Fitting a nanobody to a bacterial DUF159 family protein

The site on this bacterial DUF159 family protein posed a problem of mixed chemistry. Its helices, strands and loops placed aromatic and aliphatic side chains among charged ones, and covering such a surface means burying nonpolar groups without leaving polar groups short of partners. All structures and binding effects described here were predicted by computation, not measured.

The target sequence was: MCGGVFYRANGKDARVYFPNPKATLPVSRKDGSVILLPWGRRKVQAGALPLGGWARLDSIYAGRWDRWFPVPVKLPVLQFMEKDVEGGTHWFDLTTGKWIQGLVARDQHEQRVYVVTVEPEREDAVHDRWPRILS

The starting nanobody was: EVQLVESGGGLVQPGRSLTLSCAASGFTFSSYAMGWYRQAPGKQRELVAAILGGTTDYADSVKGRFTISRDNAKNSIYLQMNSLRPEDTALYYCAARYFGLSVYTYWGQGTQVTVSS

A model of the two together, with the target as the first chain:
């Protein structure tokens, strides 16, 4: 699964990894601005939003996220990282005009952003789940 | 003008089979995830089966007994229900869902399935 991203937002470059409890993802707003939201939730973090950093598209369509009022968002990242089954790290570029889909989930206390995932379409995929990349 | 019209419900004996159909119109059918949900009296509506792009998802209670299928040329989905049990008795709803730049969910009116001796 996508365990890291690289992005440029608000005048800064950032390389972030999901295990870091301070990790944020850039979220595009309709007015063209970019905000940073917490990337998912770890076991050490309090709250009721789902653990992990990812939302499976099939789970979204099954309605399993509905209680958290999911909002589809664009994640304007430049690269994403996958680990293979042996723990090796692989970085992939996003080409111009493509973006990773995120899901913003919320409750009465907070909101967090999750990377939407699908089965990989690429022959060179190193993992059985892949970020959903849209044009 | 989105329409989802379920059919094929009825009264059947335990252990028998039934096929539900849902005909869809008013949207680009191939772009939507389609699914079946059910609601028994006094219970919350629950997922039965969903399908998008050849990927299927089933409730644990129906795995191995029910099969969802999709025919994009006919704008239709189907639910083959085998080995029916009394606890499958419910109102079965067709749903269409879209999660892209916007979120849309549409529901049919439902078709009753009753499994009884």
């Amino acid at each position: 699964m996508c365990g890291g991203v690289f992005y440029r937002a608000n005048g800064k470059d950032a390389r972030v990894y999901f295990p870091n409890p301070k990790a944020t993802l850039p979220v595009s707003r309709k007015d063209g601005s970019v905000i940073l939201l917490p990337w998912g939730r770890r076991k050490v973090q309090a709250g009721a939003l789902p653990l992990g950093g990812w939302a499976r598209l099939d789970s979204i369509y099954a309605g399993r996220w509905d209680r958290w009022f999911p909002v589809p968002v664009k994640l304007p990242v430049l690269q994403f990282m996958e680990k293979d089954v042996e723990g090796g790290t692989h970085w992939f570029d996003l080409t111009t005009g493509k973006w990773i889909q995120g899901l913003v989930a919320r409750d009465q206390h907070e909101q967090r952003v999750y990377v939407v995932t699908v089965e990989p379409e690429r022959e060179d995929a190193v993992h059985d789940r892949w970020p959903r990349i849209l044009s | 003008e989105v329409q989802l019209v379920e059919s094929g419900g009825g009264l059947v004996q335990p252990g028998r089979s039934l096929t539900l159909s849902c005909a869809a119109s008013g949207f680009t059918f191939s772009s939507y995830a389609m699914g079946w949900y059910r609601q028994a009296p006094g219970k919350q509506r629950e997922l039965v089966a969903a399908i998008l792009g050849g990927t299927t998802d089933y409730a644990d209670s129906v795995k191995g007994r029910f099969t969802i299928s999709r025919d994009n040329a006919k704008n239709s989905i189907y639910l083959q229900m085998n080995s029916l049990r009394p606890e499958d008795t419910a109102l079965y709803y067709c749903a269409a869902r879209y999660f892209g730049l916007s979120v849309y969910t549409y529901w049919g009116q439902g078709t009753q399935v009753t499994v009884s001796s």

Residues are numbered sequentially along each chain, not by an antibody convention. Each trial was compared with its parent, the best design up to that point.

Trial 1 made L101->D in CDR3, and predicted affinity was far lower. The leucine had rested against target W99, whereas the variant could not be placed reliably on the target. A short, charged side chain was probably a poor substitute for a hydrophobic one beside the indole ring. Leucine stayed.

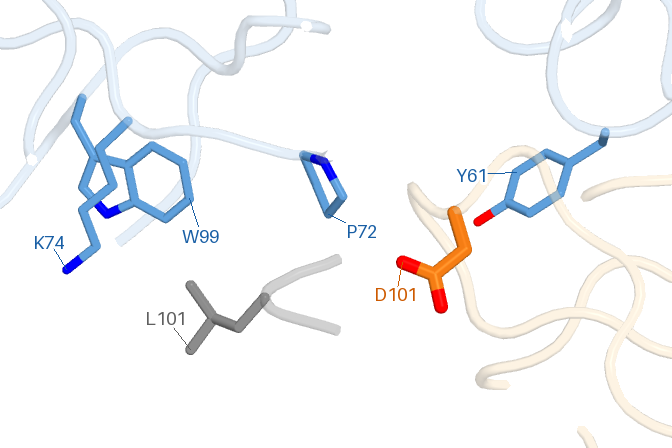
L101->D laid onto the parent's pose near target Y61, P72, K74 and W99, with the old side chain gray, the new one orange and target residues blue. Throughout, dashed lines are the polar contacts of just the one model drawn; the text follows the consensus of the predictions, so the two can differ.

In trial 2, L52->Y in CDR2 scored far above the parent. Leucine had touched only target Y61, while tyrosine also reached target L57, suggesting that the ring covered more of the nonpolar helix surface. Binder A50 and D57 gained contact with target A62, although binder Y37 and R97 lost hydrogen bonds to the target Y61 backbone. This variant became the parent.

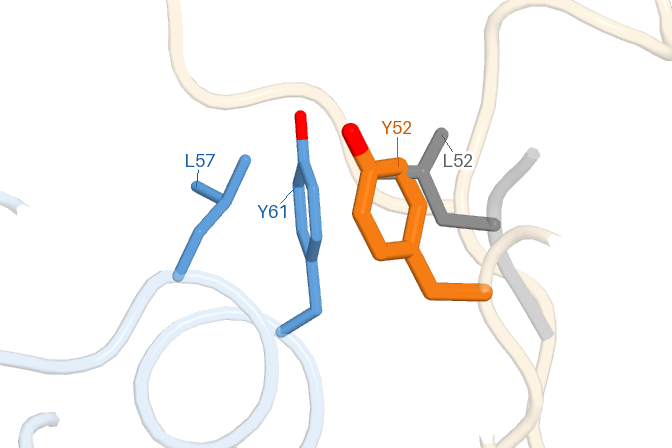
L52->Y beside target L57 and Y61.

Trial 3 introduced F99->V in CDR3, giving a design expected to be a weaker binder. Phenylalanine had contacted target L57, I60, Y61, V71, P72, Q101 and L103. Valine kept the backbone hydrogen bonds to target Y61 and R132 but packed against only L57, Y61 and P72. It was apparently too small to fill the space between helix and strands, and was dropped.

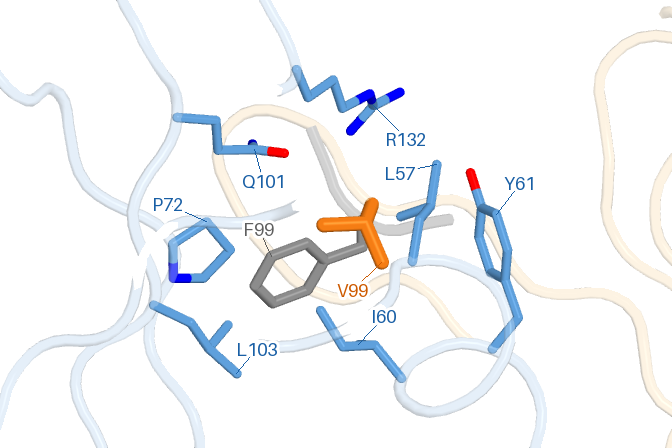
F99->V among target L57, I60, Y61, P72, Q101, L103 and R132.

Trial 4, L101->E, was predicted to destabilize the complex severely. With leucine's contact to target W99 removed, no convincing binding arrangement emerged. Glutamate is longer than aspartate yet fared similarly, which pointed to charge or lost hydrophobic surface, more than reach, as the difficulty. The parent was unchanged.

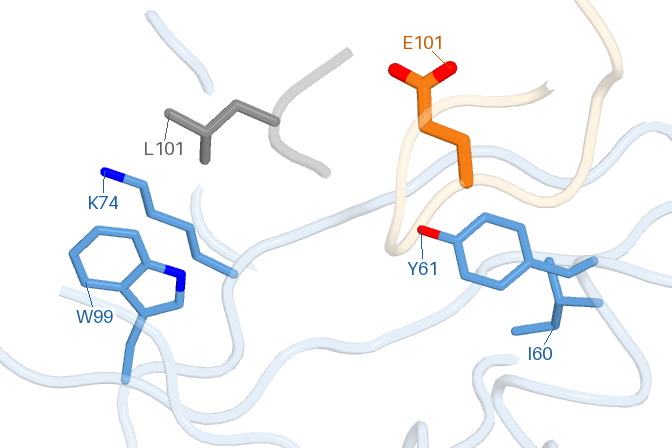
L101->E laid onto the parent's pose near target I60, Y61, K74 and W99.

In trial 5, A33->G in CDR1 was predicted to be advantageous. Alanine had pressed against target Y61, which glycine only grazed, and binder F99 gained contact with target P70. Removing the methyl group may have let neighboring residues settle more comfortably, though the contacts did not establish this. The mutation was carried forward.

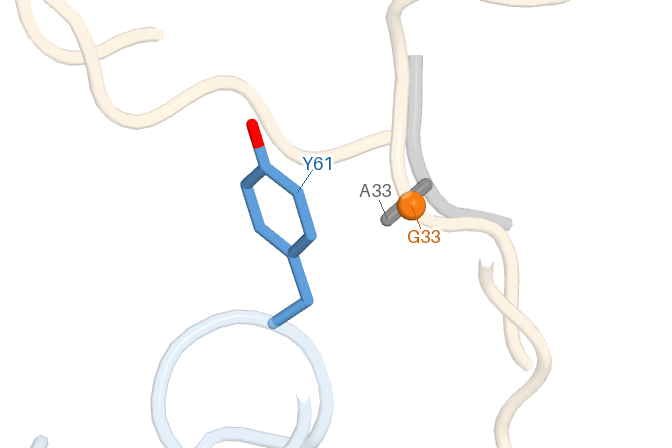
A33->G beside target Y61.

Trial 6 made G33->W, which scored far below the new parent. Tryptophan restored packing with target Y61, but binder Y37 lost its hydrogen bond to the target A62 backbone, and binder A50 and T55 lost contact with target A62 and D58, respectively. The bulky ring probably wedged the surfaces apart, consistent with a preference for glycine over both larger residues. Glycine remained.

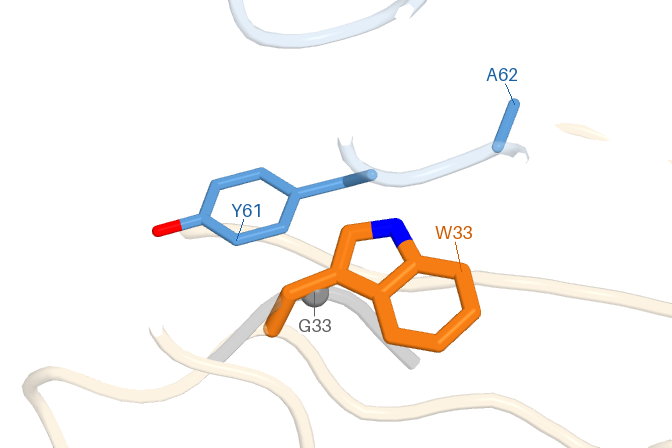
G33->W beside target Y61 and A62.

Trial 7, Y52->D, was predicted to be highly damaging. Tyrosine had covered target L57 and Y61, and the aspartate variant yielded no dependable model of the complex. A carboxylate is costly to remove from water and presumably offered this nonpolar patch little in return. Tyrosine was kept.

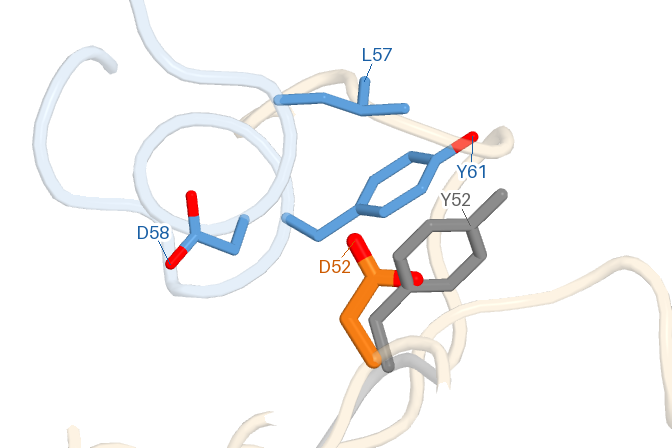
Y52->D laid onto the parent's pose near target L57, D58 and Y61.

In trial 8, G100->N in CDR3 was predicted to be tolerated, scoring about level with the parent. Both residues formed a backbone hydrogen bond to target Q101, and binder R97 added a contact with target G63. A main-chain bond needs no particular side chain, which may explain why the amide made little difference. It was not adopted.

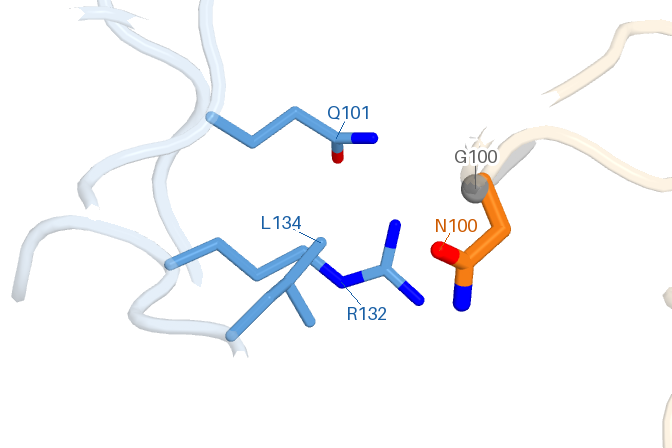
G100->N near target Q101, R132 and L134.

Trial 9 introduced V103->F in CDR3, and predicted affinity was higher. Valine had reached only target P72, whereas phenylalanine spread across I60, Y61, P70 and P72, a nonpolar surface that seemed well suited to a flat ring. Binder Y52 gained packing and T55 a hydrogen bond with target D58, while binder F99 exchanged target P70 for V116. Hydrogen bonds from binder Y37 to target A62 and binder Y58 to target R64 were lost. The variant became the parent.

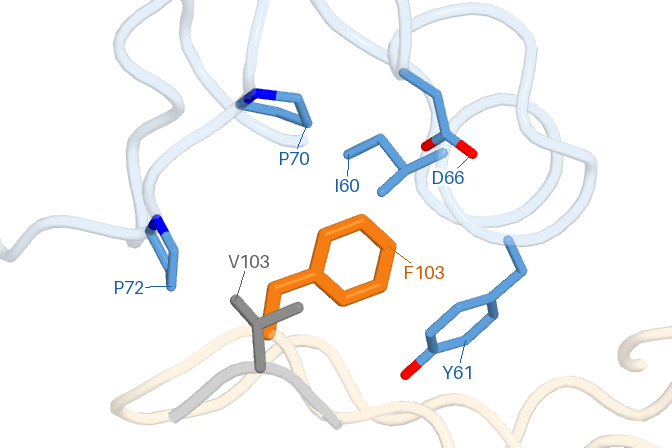
V103->F among target I60, Y61, D66, P70 and P72.

Trial 10, F103->W, scored below that parent. Tryptophan retained target I60, Y61 and P72 but lost P70. Binder F99 also parted from target L57 and V116, and binder R97 lost the hydrogen bond it had by then regained to the target Y61 backbone. Valine thus seemed too small for this position and tryptophan too large, so phenylalanine stayed.

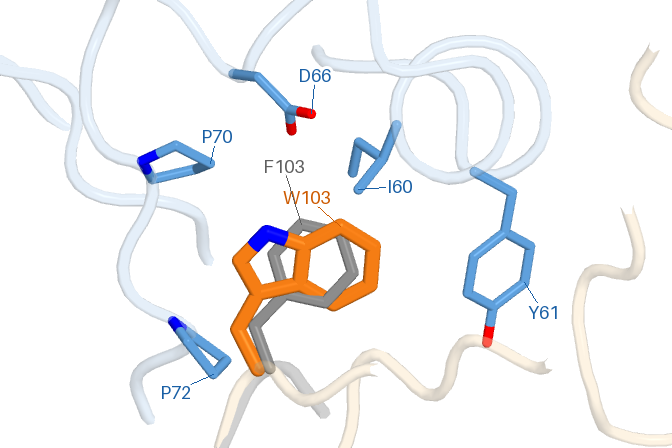
F103->W among target I60, Y61, D66, P70 and P72.

In trial 11, R97->K in CDR3 left predicted affinity essentially unchanged. Lysine preserved the salt bridge to target D66 and the packing against target Y61, but not the hydrogen bond to its backbone. Elsewhere, framework contacts were gained as some loop contacts were lost. A positive charge on a long side chain appeared sufficient, and the parent kept its arginine.

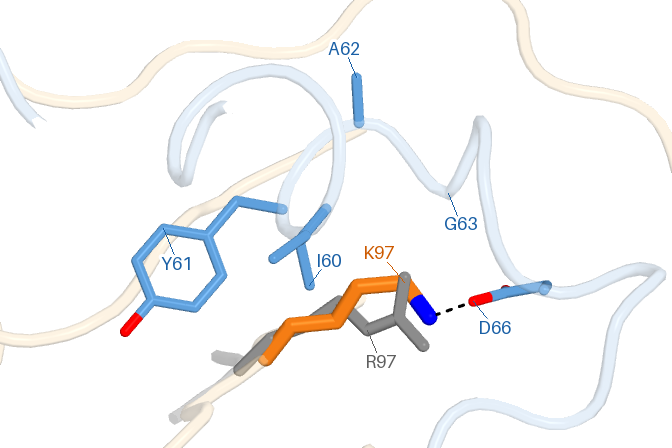
R97->K near target I60, Y61, A62, G63 and D66.

Trial 12 made D57->N in CDR2, which scored on a par with the parent. Aspartate had touched target A62 and formed a salt bridge with target R64. Asparagine packed against both and hydrogen-bonded to the A62 backbone. Binder R97 lost its contacts with target Y61, while binder S31 gained a backbone hydrogen bond to it. The salt bridge seemed replaceable by neutral interactions, but the mutation was not carried forward.

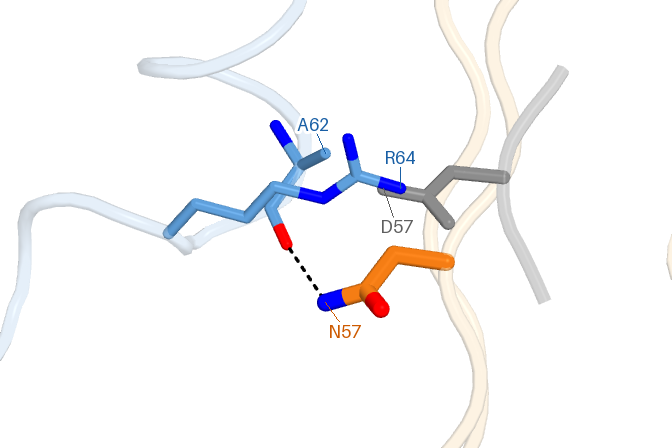
D57->N beside target A62 and R64.

Trial 13, G100->E, was predicted to destabilize the complex. Glutamate kept the backbone hydrogen bond to target Q101 and added a salt bridge with target R132. However, binder Y52 lost its packing and T55 its hydrogen bond with target D58, and binder F99 lost target V116. The new ion pair probably could not repay these losses and the cost of shedding water. Glycine was retained.

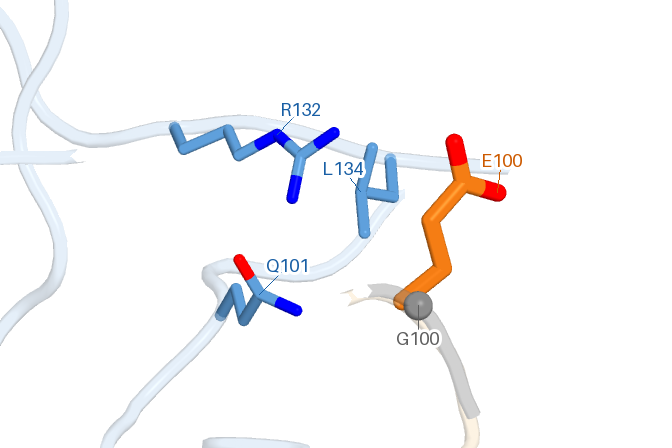
G100->E near target Q101, R132 and L134.

In trial 14, T55->N in CDR2 was predicted to be neutral. Threonine and asparagine each lay against target D58 and hydrogen-bonded to it, suggesting that either a hydroxyl or an amide could serve. The parent kept threonine.

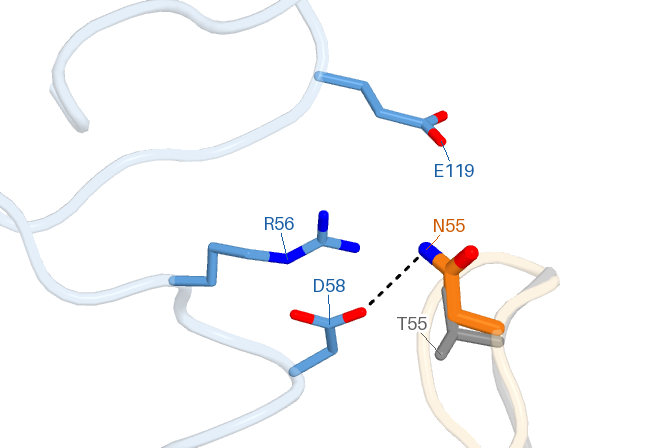
T55->N near target R56, D58 and E119.

Trial 15 introduced F99->K, and the variant was expected to be a much weaker binder. Phenylalanine had occupied a largely hydrophobic pocket that included target L57, I60, V71, L103 and V116. With lysine, the binding arrangement became uncertain, probably because a charge was hard to bury there. The mutation was discarded.

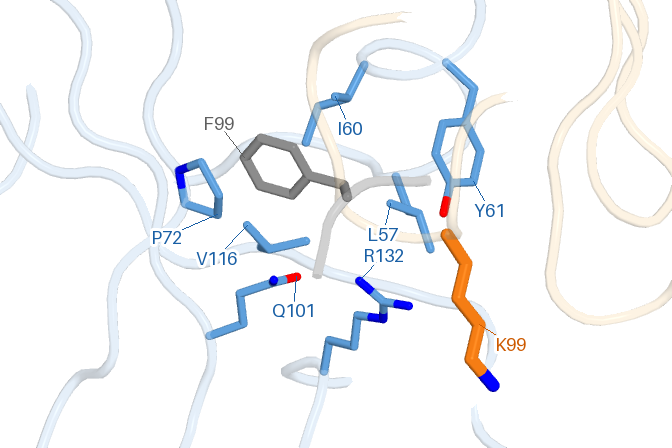
F99->K laid onto the parent's pose among target L57, I60, Y61, P72, Q101, V116 and R132.

Trial 16, F99->I, scored far below the parent. Of the ring's packing partners, isoleucine retained only target I60 and Y61, and the backbone hydrogen bond to target Q101 disappeared. Together with the valine result, this implied that the pocket needed the ring's size and shape as well as its hydrophobicity. Phenylalanine stayed.

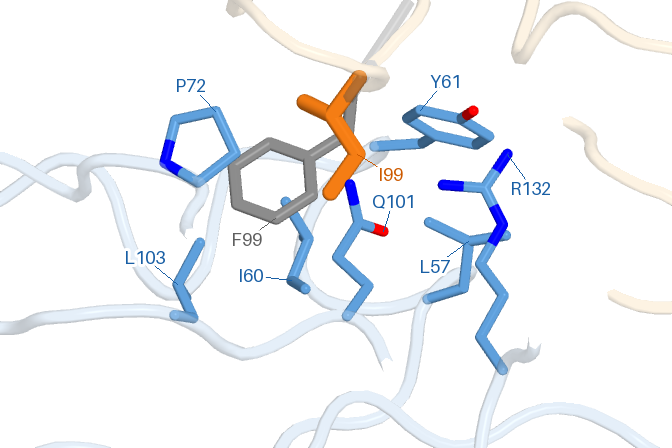
F99->I among target L57, I60, Y61, P72, Q101, L103 and R132.

The best design overall came from trial 9 and carried A33->G + L52->Y + V103->F. It scored far above the start, and its interface was predicted with confidence.

Its sequence was: EVQLVESGGGLVQPGRSLTLSCAASGFTFSSYGMGWYRQAPGKQRELVAAIYGGTTDYADSVKGRFTISRDNAKNSIYLQMNSLRPEDTALYYCAARYFGLSFYTYWGQGTQVTVSS

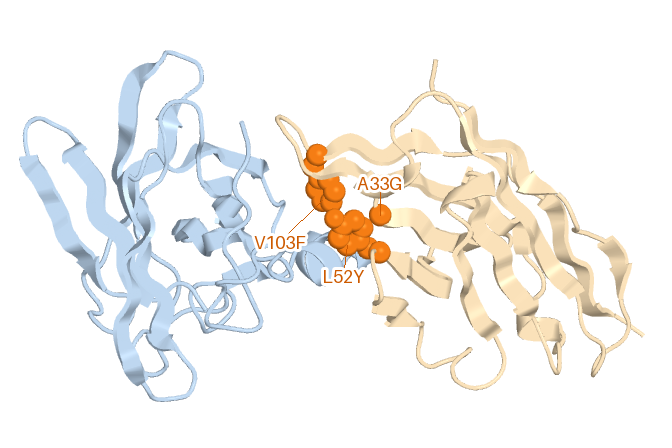
The final complex, with the target pale blue, the binder pale orange and side chains that differ from the start as orange spheres.

The predictions favored a binder that surrounded target Y61 and its nonpolar neighbors with aromatic rings: F99 in the pocket between helix and strands, Y52 against target L57, and F103 over target P70 and P72. They also favored hydrophobic L101 against target W99 and glycine at binder position 33. Around this core the binder had more freedom, with arginine or lysine at 97 for target D66, threonine or asparagine at 55 for target D58, aspartate or asparagine at 57 for target R64, and glycine or asparagine at 100 for the backbone bond to target Q101. The changes they disfavored in the binder were acidic residues at 52, 100 and 101, lysine or beta-branched residues at 99, and tryptophan at 33 or 103.